Researcher: The target is an ERCC4 domain-containing protein, or possibly one domain of it: MKLAKYKACICEGSAEEAIMDVLIDNHLLIFEREEMLEEQVIRCREGKKFEEKYLRKGFMDKISVIRVLDSRRENFKISKAYENKVDVINVITAPEIEMLIIYNEGKYDDFKKSKLKPSDYCKRNHKMKEVKTYSFVKKYFSNPAILMDAIKKYYEMSRIPKGEYTLLDLINYNNS

The starting binder is this nanobody: EVQLVESGGGLVQAGGSLRLSCVASGITISNNVMAWYRQPPGNERDWVATIKSRSTYYADSVKGRFTVSRDNAKNTLYLQMNSLEPEDTATYYCWDLENIIWGQGTLVTVSS

Modelled complex:
């Protein structure tokens, strides 16, 4: 994956934001926080609002807009005036961030038998009632090796559709 | 068997220096993303330094005092620690991203 000099990281929710903050603060991504607009994850779901805030100020450099999504396929429209300055890259956390927790706990087989949604399965544990919040996810994955093991296990065991980007595509593996 | 083994820890007076080593076996670490973490007594593990390809990164608390480096011929990661402070007291761990493996840790104690 080739990225522009500047990145705009857009997360759909607080859990995704927490995951991205753990990854960037531990230098595990193919880019650094200093390369990000505002040096932070951005909450901006509409292309028009993104244009108003960042593109109409005469910004000269190309931007990679990295949208971290949980399988939702919402449009992110950039007007034709700015098409040359923006690459939109969708990164799928599919199915849901809670699956990283389920795999880390070794509970995938039990989860499958339950036939529950991932979030509902996690919330059966009183200690995981806040599983979608920034603070819970940040604390749960505060050790980056645990997060990386969960990401690697999930994507190795999952059937990811061909041509989609995942969190692994953002990870700086120094392999050829 | 894949293994990371840290060494070089010990007792040192404030202002002193230590060099930690992390020897890898069962894998080749050249070009791997590798890091040093430390765990102060009674606290959680904190990030210290990372080496990617040709780039190095440091926590603010250690910038200018610590240097991470790698010797590919010896399959060894190093952490040079200068101007040590009592706050640097911790068990230091080597970590490899590609294999998601930790070393056993080496204890560094900085006395005043």
């Amino acid at each position: 994956m080739k990225l522009a000099k500047y990145k705009a990281c857009i997360c759909e929710g607080s859990a995704e934001e927490a995951i991205m903050d753990v990854l960037i603060d531990n230098h595990l991504l193919i880019f650094e926080r200093e390369e990000m607009l505002e040096e932070q994850v951005i909450r901006c779901r509409e292309g028009k609002k993104f244009e108003e805030k960042y593109l109409r100020k005469g910004f000269m450099d190309k931007i990679s807009v990295i949208r971290v999504l949980d399988s939702r396929r919402e449009n992110f429209k950039i007007s034709k005036a700015y098409e040359n300055k923006v690459d939109v890259i969708n990164v799928i956390t599919a199915p849901e961030i809670e699956m990283l927790i389920i795999y880390n706990e070794g509970k995938y087989d039990d989860f499958k038998k339950s036939k529950l949604k991932p979030s509902d399965y996690c919330k059966r544990n009183h200690k995981m009632k806040e599983v979608k919040t920034y603070s819970f996810v940040k604390k749960y994955f505060s050790n980056p090796a645990i997060l990386m093991d969960a990401i690697k296990k999930y994507y190795e065991m999952s059937r990811i559709p061909k041509g989609e980007y995942t969190l692994l595509d953002l990870i700086n593996y120094n392999n050829s | 068997e894949v293994q990371l083994v840290e060494s070089g820890g010990g007792l040192v007076q404030a202002g002193g220096s230590l060099r930690l080593s992390c020897v890898a076996s069962g894998i080749t670490i050249s070009n791997n993303v590798m890091a040093w973490y430390r765990q102060p007594p009674g606290n959680e593990r904190d990030w210290v330094a990372t080496i990617k390809s040709r780039s190095t990164y440091y926590a603010d608390s250690v910038k200018g005092r610590f240097t991470v480096s790698r010797d590919n011929a010896k399959n060894t990661l190093y952490l040079q620690m200068n101007s040590l402070e009592p706050e640097d007291t911790a068990t230091y761990y080597c970590w490899d991203l590609e294999n998601i493996i930790w070393g056993q840790g080496t204890l560094v104690t900085v006395s005043s």

How does it sit on the target?

Modeller: It has no reliably placed binding position. All structures and outcomes here are computed, not measured. Residues are numbered sequentially along each chain, without an antibody numbering scheme.

Researcher: How is binding affected by K52N+I100F, in the nanobody's CDR2 and CDR3?

Modeller: Negatively, by prediction. The pair removes a positive charge and adds an aromatic ring, but the complex is uncertain before and after, so neither mutation can be singled out. The starting design remains the incumbent, our best so far.

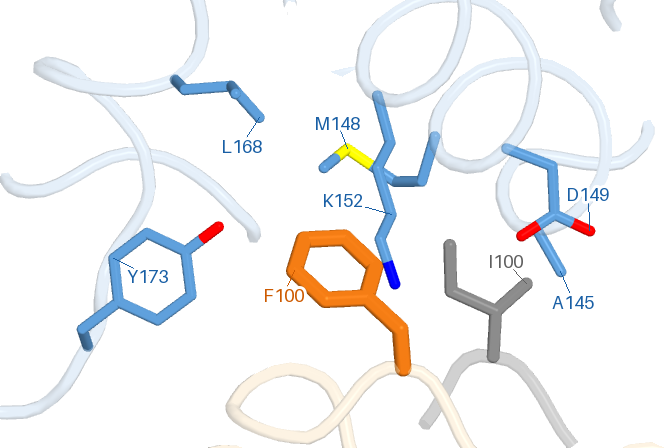
I100F near target Ala145, Met148 and Asp149, with the old side chain gray, the new one orange and target residues blue. In every panel, a dashed line is a polar contact in that particular model; only those that persist from model to model count as bonds in the text.

Researcher: What would you expect Y57D, in CDR2, to do to binding?

Modeller: Probably weaken it. A broad ring becomes a short acid, but with no dependable placement for either design, contacts cannot say why that hurts. Tyr57 stays.

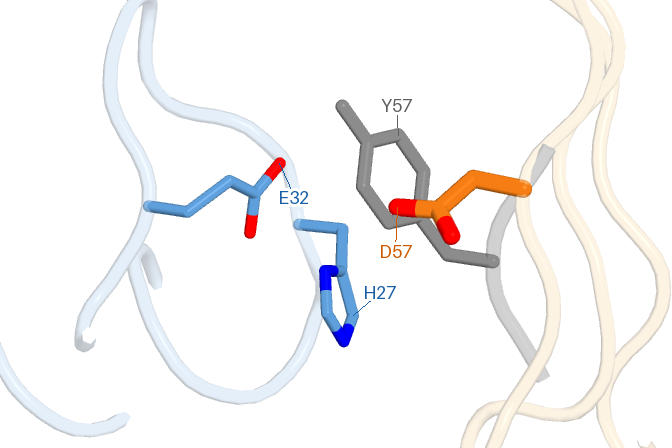
Y57D with target His27 and Glu32.

Researcher: Is E98R, in CDR3, bad news for binding?

Modeller: No, predicted binding rises, and this variant becomes the incumbent. The previously unplaced nanobody now settles on the target, with Arg98 brushing the target's Tyr173 and Asn174. Such faint contact explains little, though the switch from negative to positive charge may help.

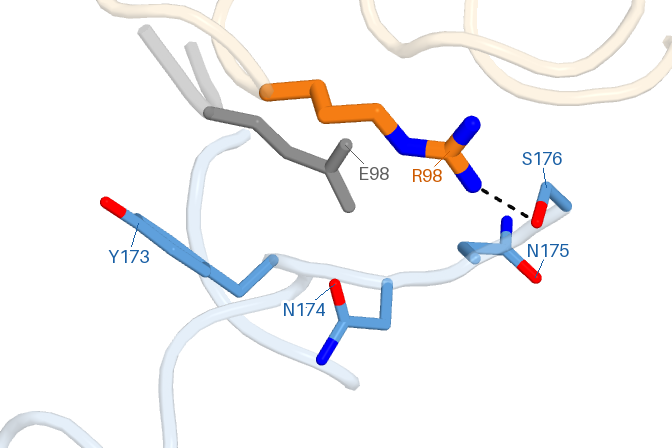
E98R with target Tyr173, Asn174, Asn175 and Ser176.

Researcher: Is the Y58S variant a weaker or stronger partner?

Modeller: Much stronger in the prediction, so it is carried forward. Neither tyrosine nor serine at this CDR2 position keeps a steady contact with the target. The effect may be indirect, perhaps through how the loop sits.

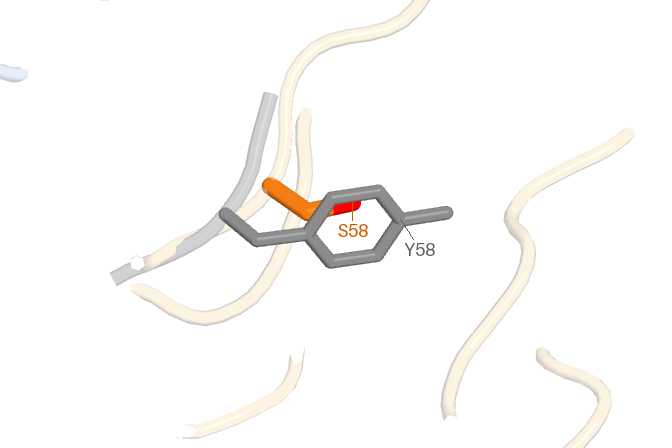
Y58S, with no target residue close enough to be drawn.

Researcher: Does V33T+K52T cost us anything?

Modeller: Yes, a great deal of predicted binding, and the placement becomes uncertain. In the incumbent, Val33 of CDR1 and Lys52 both rest against the target's Asn172. Lys52 also forms a salt bridge with the target's Glu32 and hydrogen bonds to its backbone at His27 and Leu29. Threonine lacks the reach and charge for that, a plausible cause, although V33T may contribute. Both mutations are dropped.

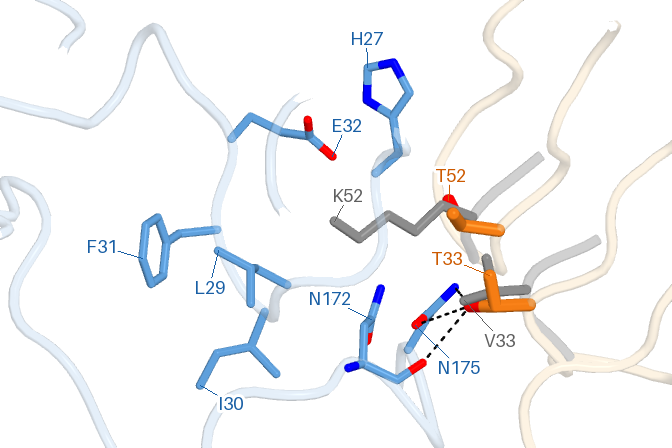
V33T+K52T with target residues including His27, Leu29, Glu32 and Asn172.

Researcher: How does Y57K affect binding?

Modeller: Very negatively, as modelled. The binder's Tyr57 lies against the target's His27 and Glu32 and hydrogen bonds to the latter. Lysine might seem a natural partner for that glutamate, yet no convincing arrangement survives. Since aspartate also fared worse, the site probably wants the ring and hydroxyl more than either charge. We keep tyrosine.

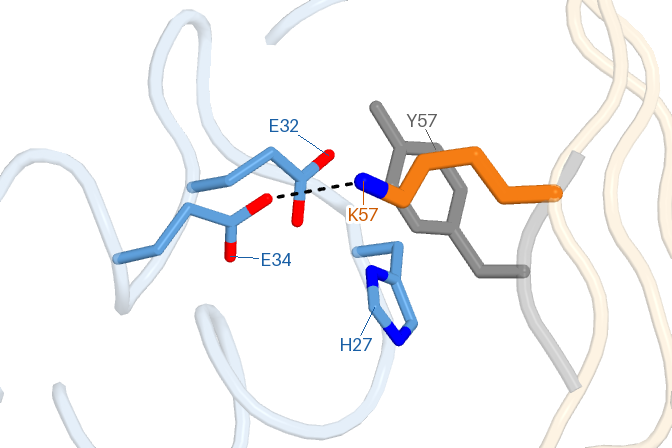
Y57K with target His27, Glu32 and Glu34.

Researcher: What should I100R do to binding strength, if anything?

Modeller: The prediction is that it weakens it, so Ile100 stays. Isoleucine touches the target's Ala145, Met148, Asp149 and Lys152. Arginine keeps Met148 and Lys152 and forms a salt bridge with Asp149, but loses Ala145. The charge pair apparently does not make up for the poorer fit.

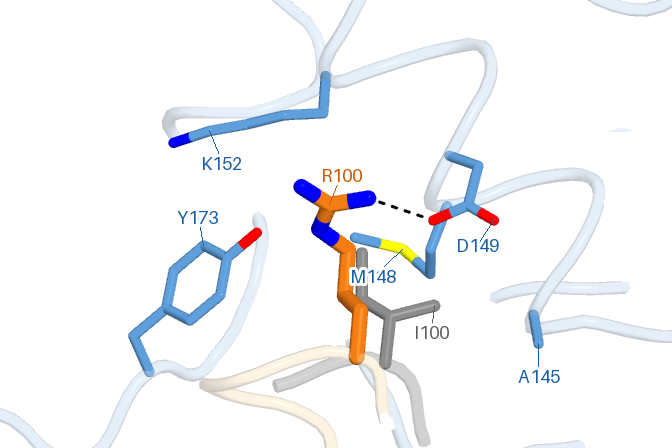
I100R with target Ala145, Met148, Asp149 and Lys152.

Researcher: Is I100V bad news?

Modeller: Yes, predicted binding suffers badly, and it is set aside. Valine is only one carbon smaller, but it touches just the target's Met148 and Asp149, giving up Ala145 and Lys152. Like arginine, it loses Ala145, which suggests that contact matters.

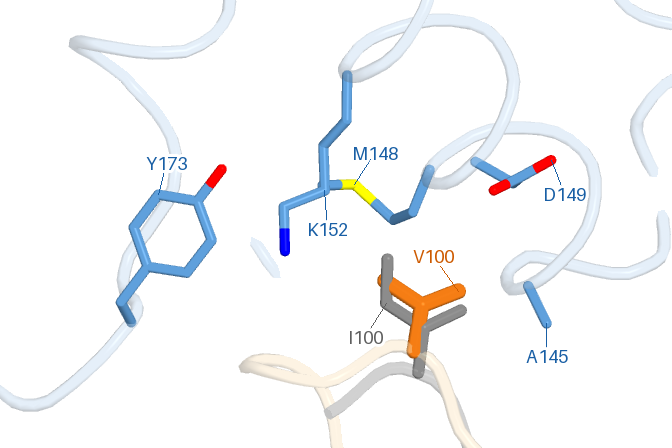
I100V with target Ala145, Met148, Asp149 and Lys152.

Researcher: Does N32D+K52Q make a weaker or stronger partner?

Modeller: Far weaker, the predictions say, with no trustworthy placement left. The binder's Asn32, in CDR1, only grazes the target's Asn175, whereas Lys52 holds the Glu32 salt bridge and the backbone hydrogen bonds. Glutamine can donate hydrogen bonds but has no charge. That makes it the likelier cause, though the added acid could also hurt. The incumbent stands.

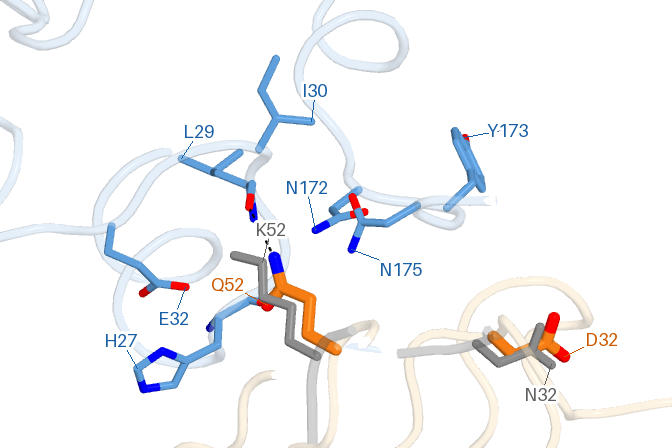
N32D+K52Q with target residues including His27, Glu32, Asn172 and Asn175.

Researcher: Do we lose any binding with S53I+R98K?

Modeller: No, it is predicted to gain, and the pair is carried forward. Position 53, in CDR2, has no lasting target contact as serine or isoleucine. Arg98 skims the target's Tyr173 and Ser176, and Lys98 skims Lys152, Tyr173 and Asn174. The positive charge is preserved, but these contacts neither explain the gain nor show which mutation earns it.

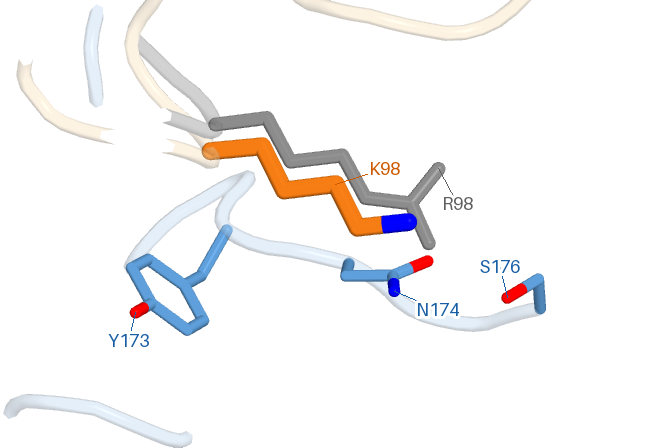
R98K with target Tyr173, Asn174 and Ser176.

Researcher: What is the effect of W95Y+K98G, both in CDR3?

Modeller: Strongly negative for predicted binding, and the nanobody loses its defined position. Its Trp95 covers a hydrophobic patch formed by the target's Leu28, Pro144, Ala145 and Met148, which tyrosine's smaller ring may fill less well. Glycine removes Lys98's charge and light contacts and may loosen the loop. Either could be responsible, and neither is kept.

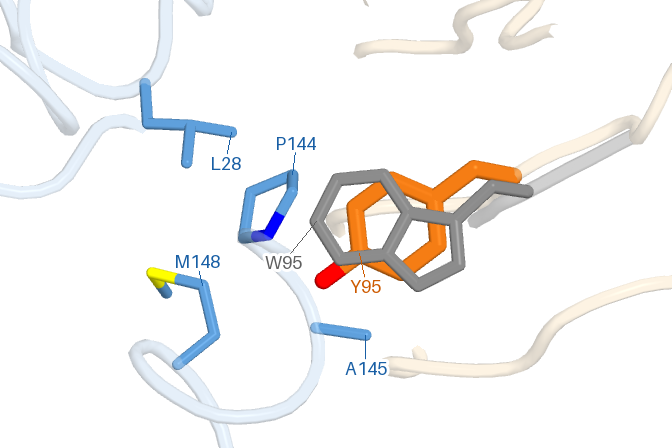
W95Y with target Leu28, Pro144, Ala145 and Met148.

Researcher: What would you expect from K98Y?

Modeller: Probably much weaker binding, so lysine stays. Where lysine only brushes the target, tyrosine presses against its Asn174 and hydrogen bonds to it. Elsewhere, the binder's Leu97 gains contact with the target's Asn172, while its Thr50 loses His27. The lost charge or that shift may outweigh the new bond.

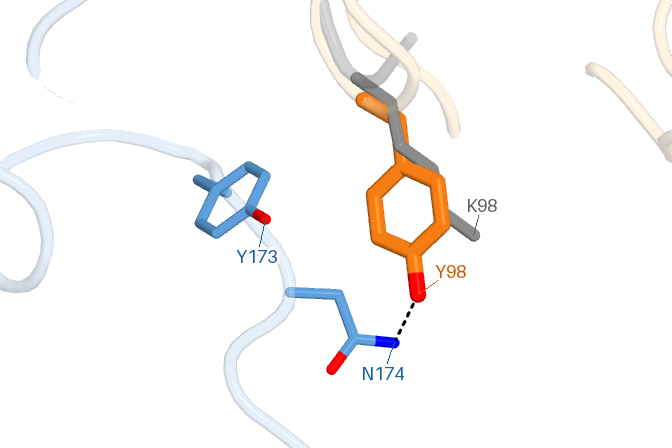
K98Y with target Tyr173 and Asn174.

Researcher: Is L97R, next door in CDR3, bad for binding?

Modeller: Yes, predicted binding falls sharply, and it is discarded. The binder's Leu97 nestles against the target's Leu28, Met148 and Ile171, all hydrophobic. With arginine the complex is no longer well defined, probably because a charge is costly to bury there.

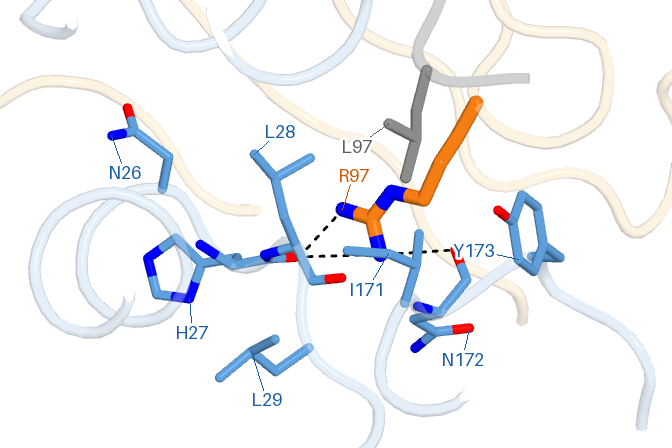
L97R with target residues including Leu28, Ile171 and Tyr173.

Researcher: Is the K98V variant weaker or stronger?

Modeller: Far weaker, it appears from the prediction, and the incumbent is unchanged. Lysine's light contacts give way to a backbone hydrogen bond with the target's Lys152, and the binder's Lys52 picks up contact with Asn172. Those gains don't explain a drop. Valine and tyrosine both remove the positive charge, which may be the common cause.

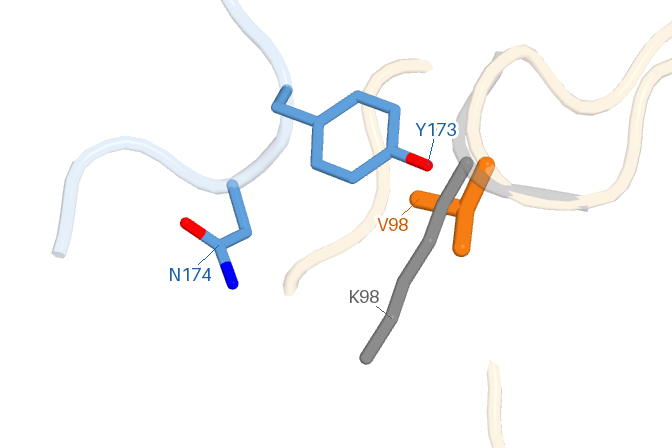
K98V with target Tyr173 and Asn174.

Researcher: Does I100N cost us anything?

Modeller: No, modelled binding improves, and this is the new incumbent. Asparagine gives up isoleucine's contacts with the target's Met148 and Lys152, but stays against Ala145 and hydrogen bonds to both the Ala145 backbone and Asp149. A compact amide seems to satisfy these polar groups while keeping the contact that arginine and valine lose.

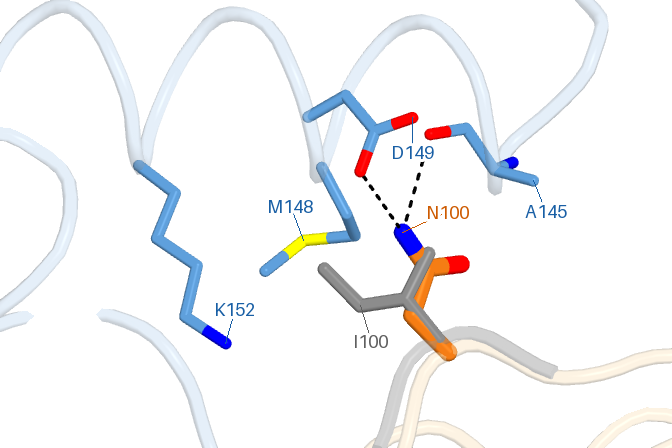
I100N with target Ala145, Met148, Asp149 and Lys152.

Researcher: How is binding affected by K98R?

Modeller: It isn't, really, as predicted, so Lys98 stays. Lysine here just grazes the target's Tyr173, while arginine lies against it and hydrogen bonds to Asn174. The extra contact brings no clear benefit, consistent with charge mattering more than precise fit.

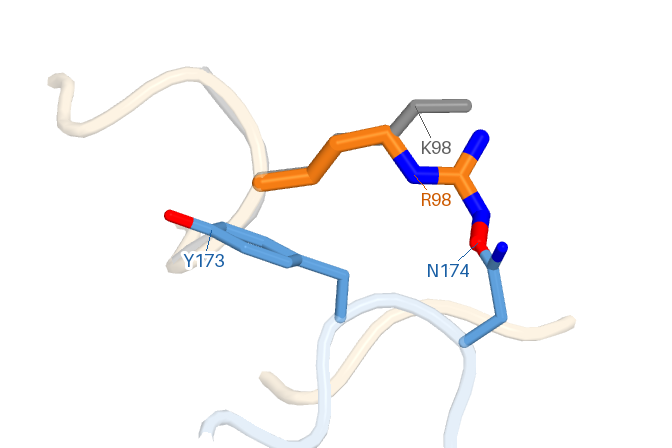
K98R with target Tyr173 and Asn174.

Researcher: Which design is best overall?

Modeller: The one carrying S53I+Y58S+E98K+I100N: EVQLVESGGGLVQAGGSLRLSCVASGITISNNVMAWYRQPPGNERDWVATIKIRSTYSADSVKGRFTVSRDNAKNTLYLQMNSLEPEDTATYYCWDLKNNIWGQGTLVTVSS

Its predicted binding is far better than the starting design's, and its modelled interface is well defined.

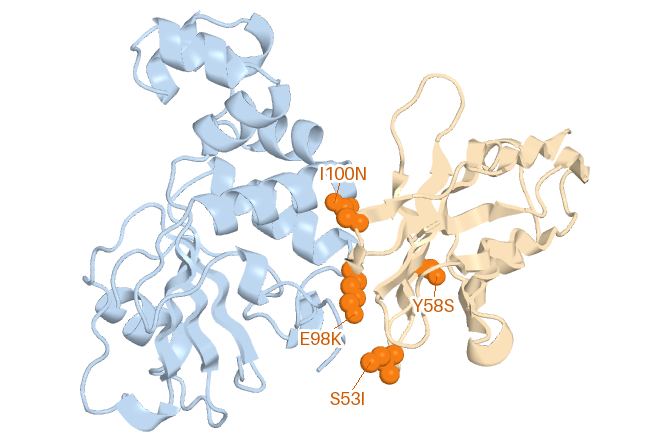
The whole final complex, with the target pale blue, the binder pale orange and the side chains that differ from the start as orange spheres.

Researcher: What does this target want from a binder?

Modeller: The predictions favor hydrophobic side chains at binder positions 95 and 97, with tryptophan and leucine covering the target's Leu28, Met148 and their neighbours. They favor a compact hydrogen bonder, asparagine, at 100, facing Ala145 and Asp149. Against the target's His27 and Glu32, they favor Tyr57 and the long, positive Lys52, although Lys52 and Trp95 are only ever changed alongside other residues.

The binder's Val33 on Asn172, Tyr37 on Asn26 and Pro144, Trp47 and Thr50 on His27, and Trp102 on Pro144 and Ala145 complete the modelled interface, with their preferences largely untested. At its edge, lysine or arginine is favored at 98, and away from it, serine over tyrosine at 58.

The predictions argue against either charge at 57, arginine at 97, arginine or valine at 100, and glutamate, tyrosine or valine at 98, even where the substitution adds a hydrogen bond or salt bridge.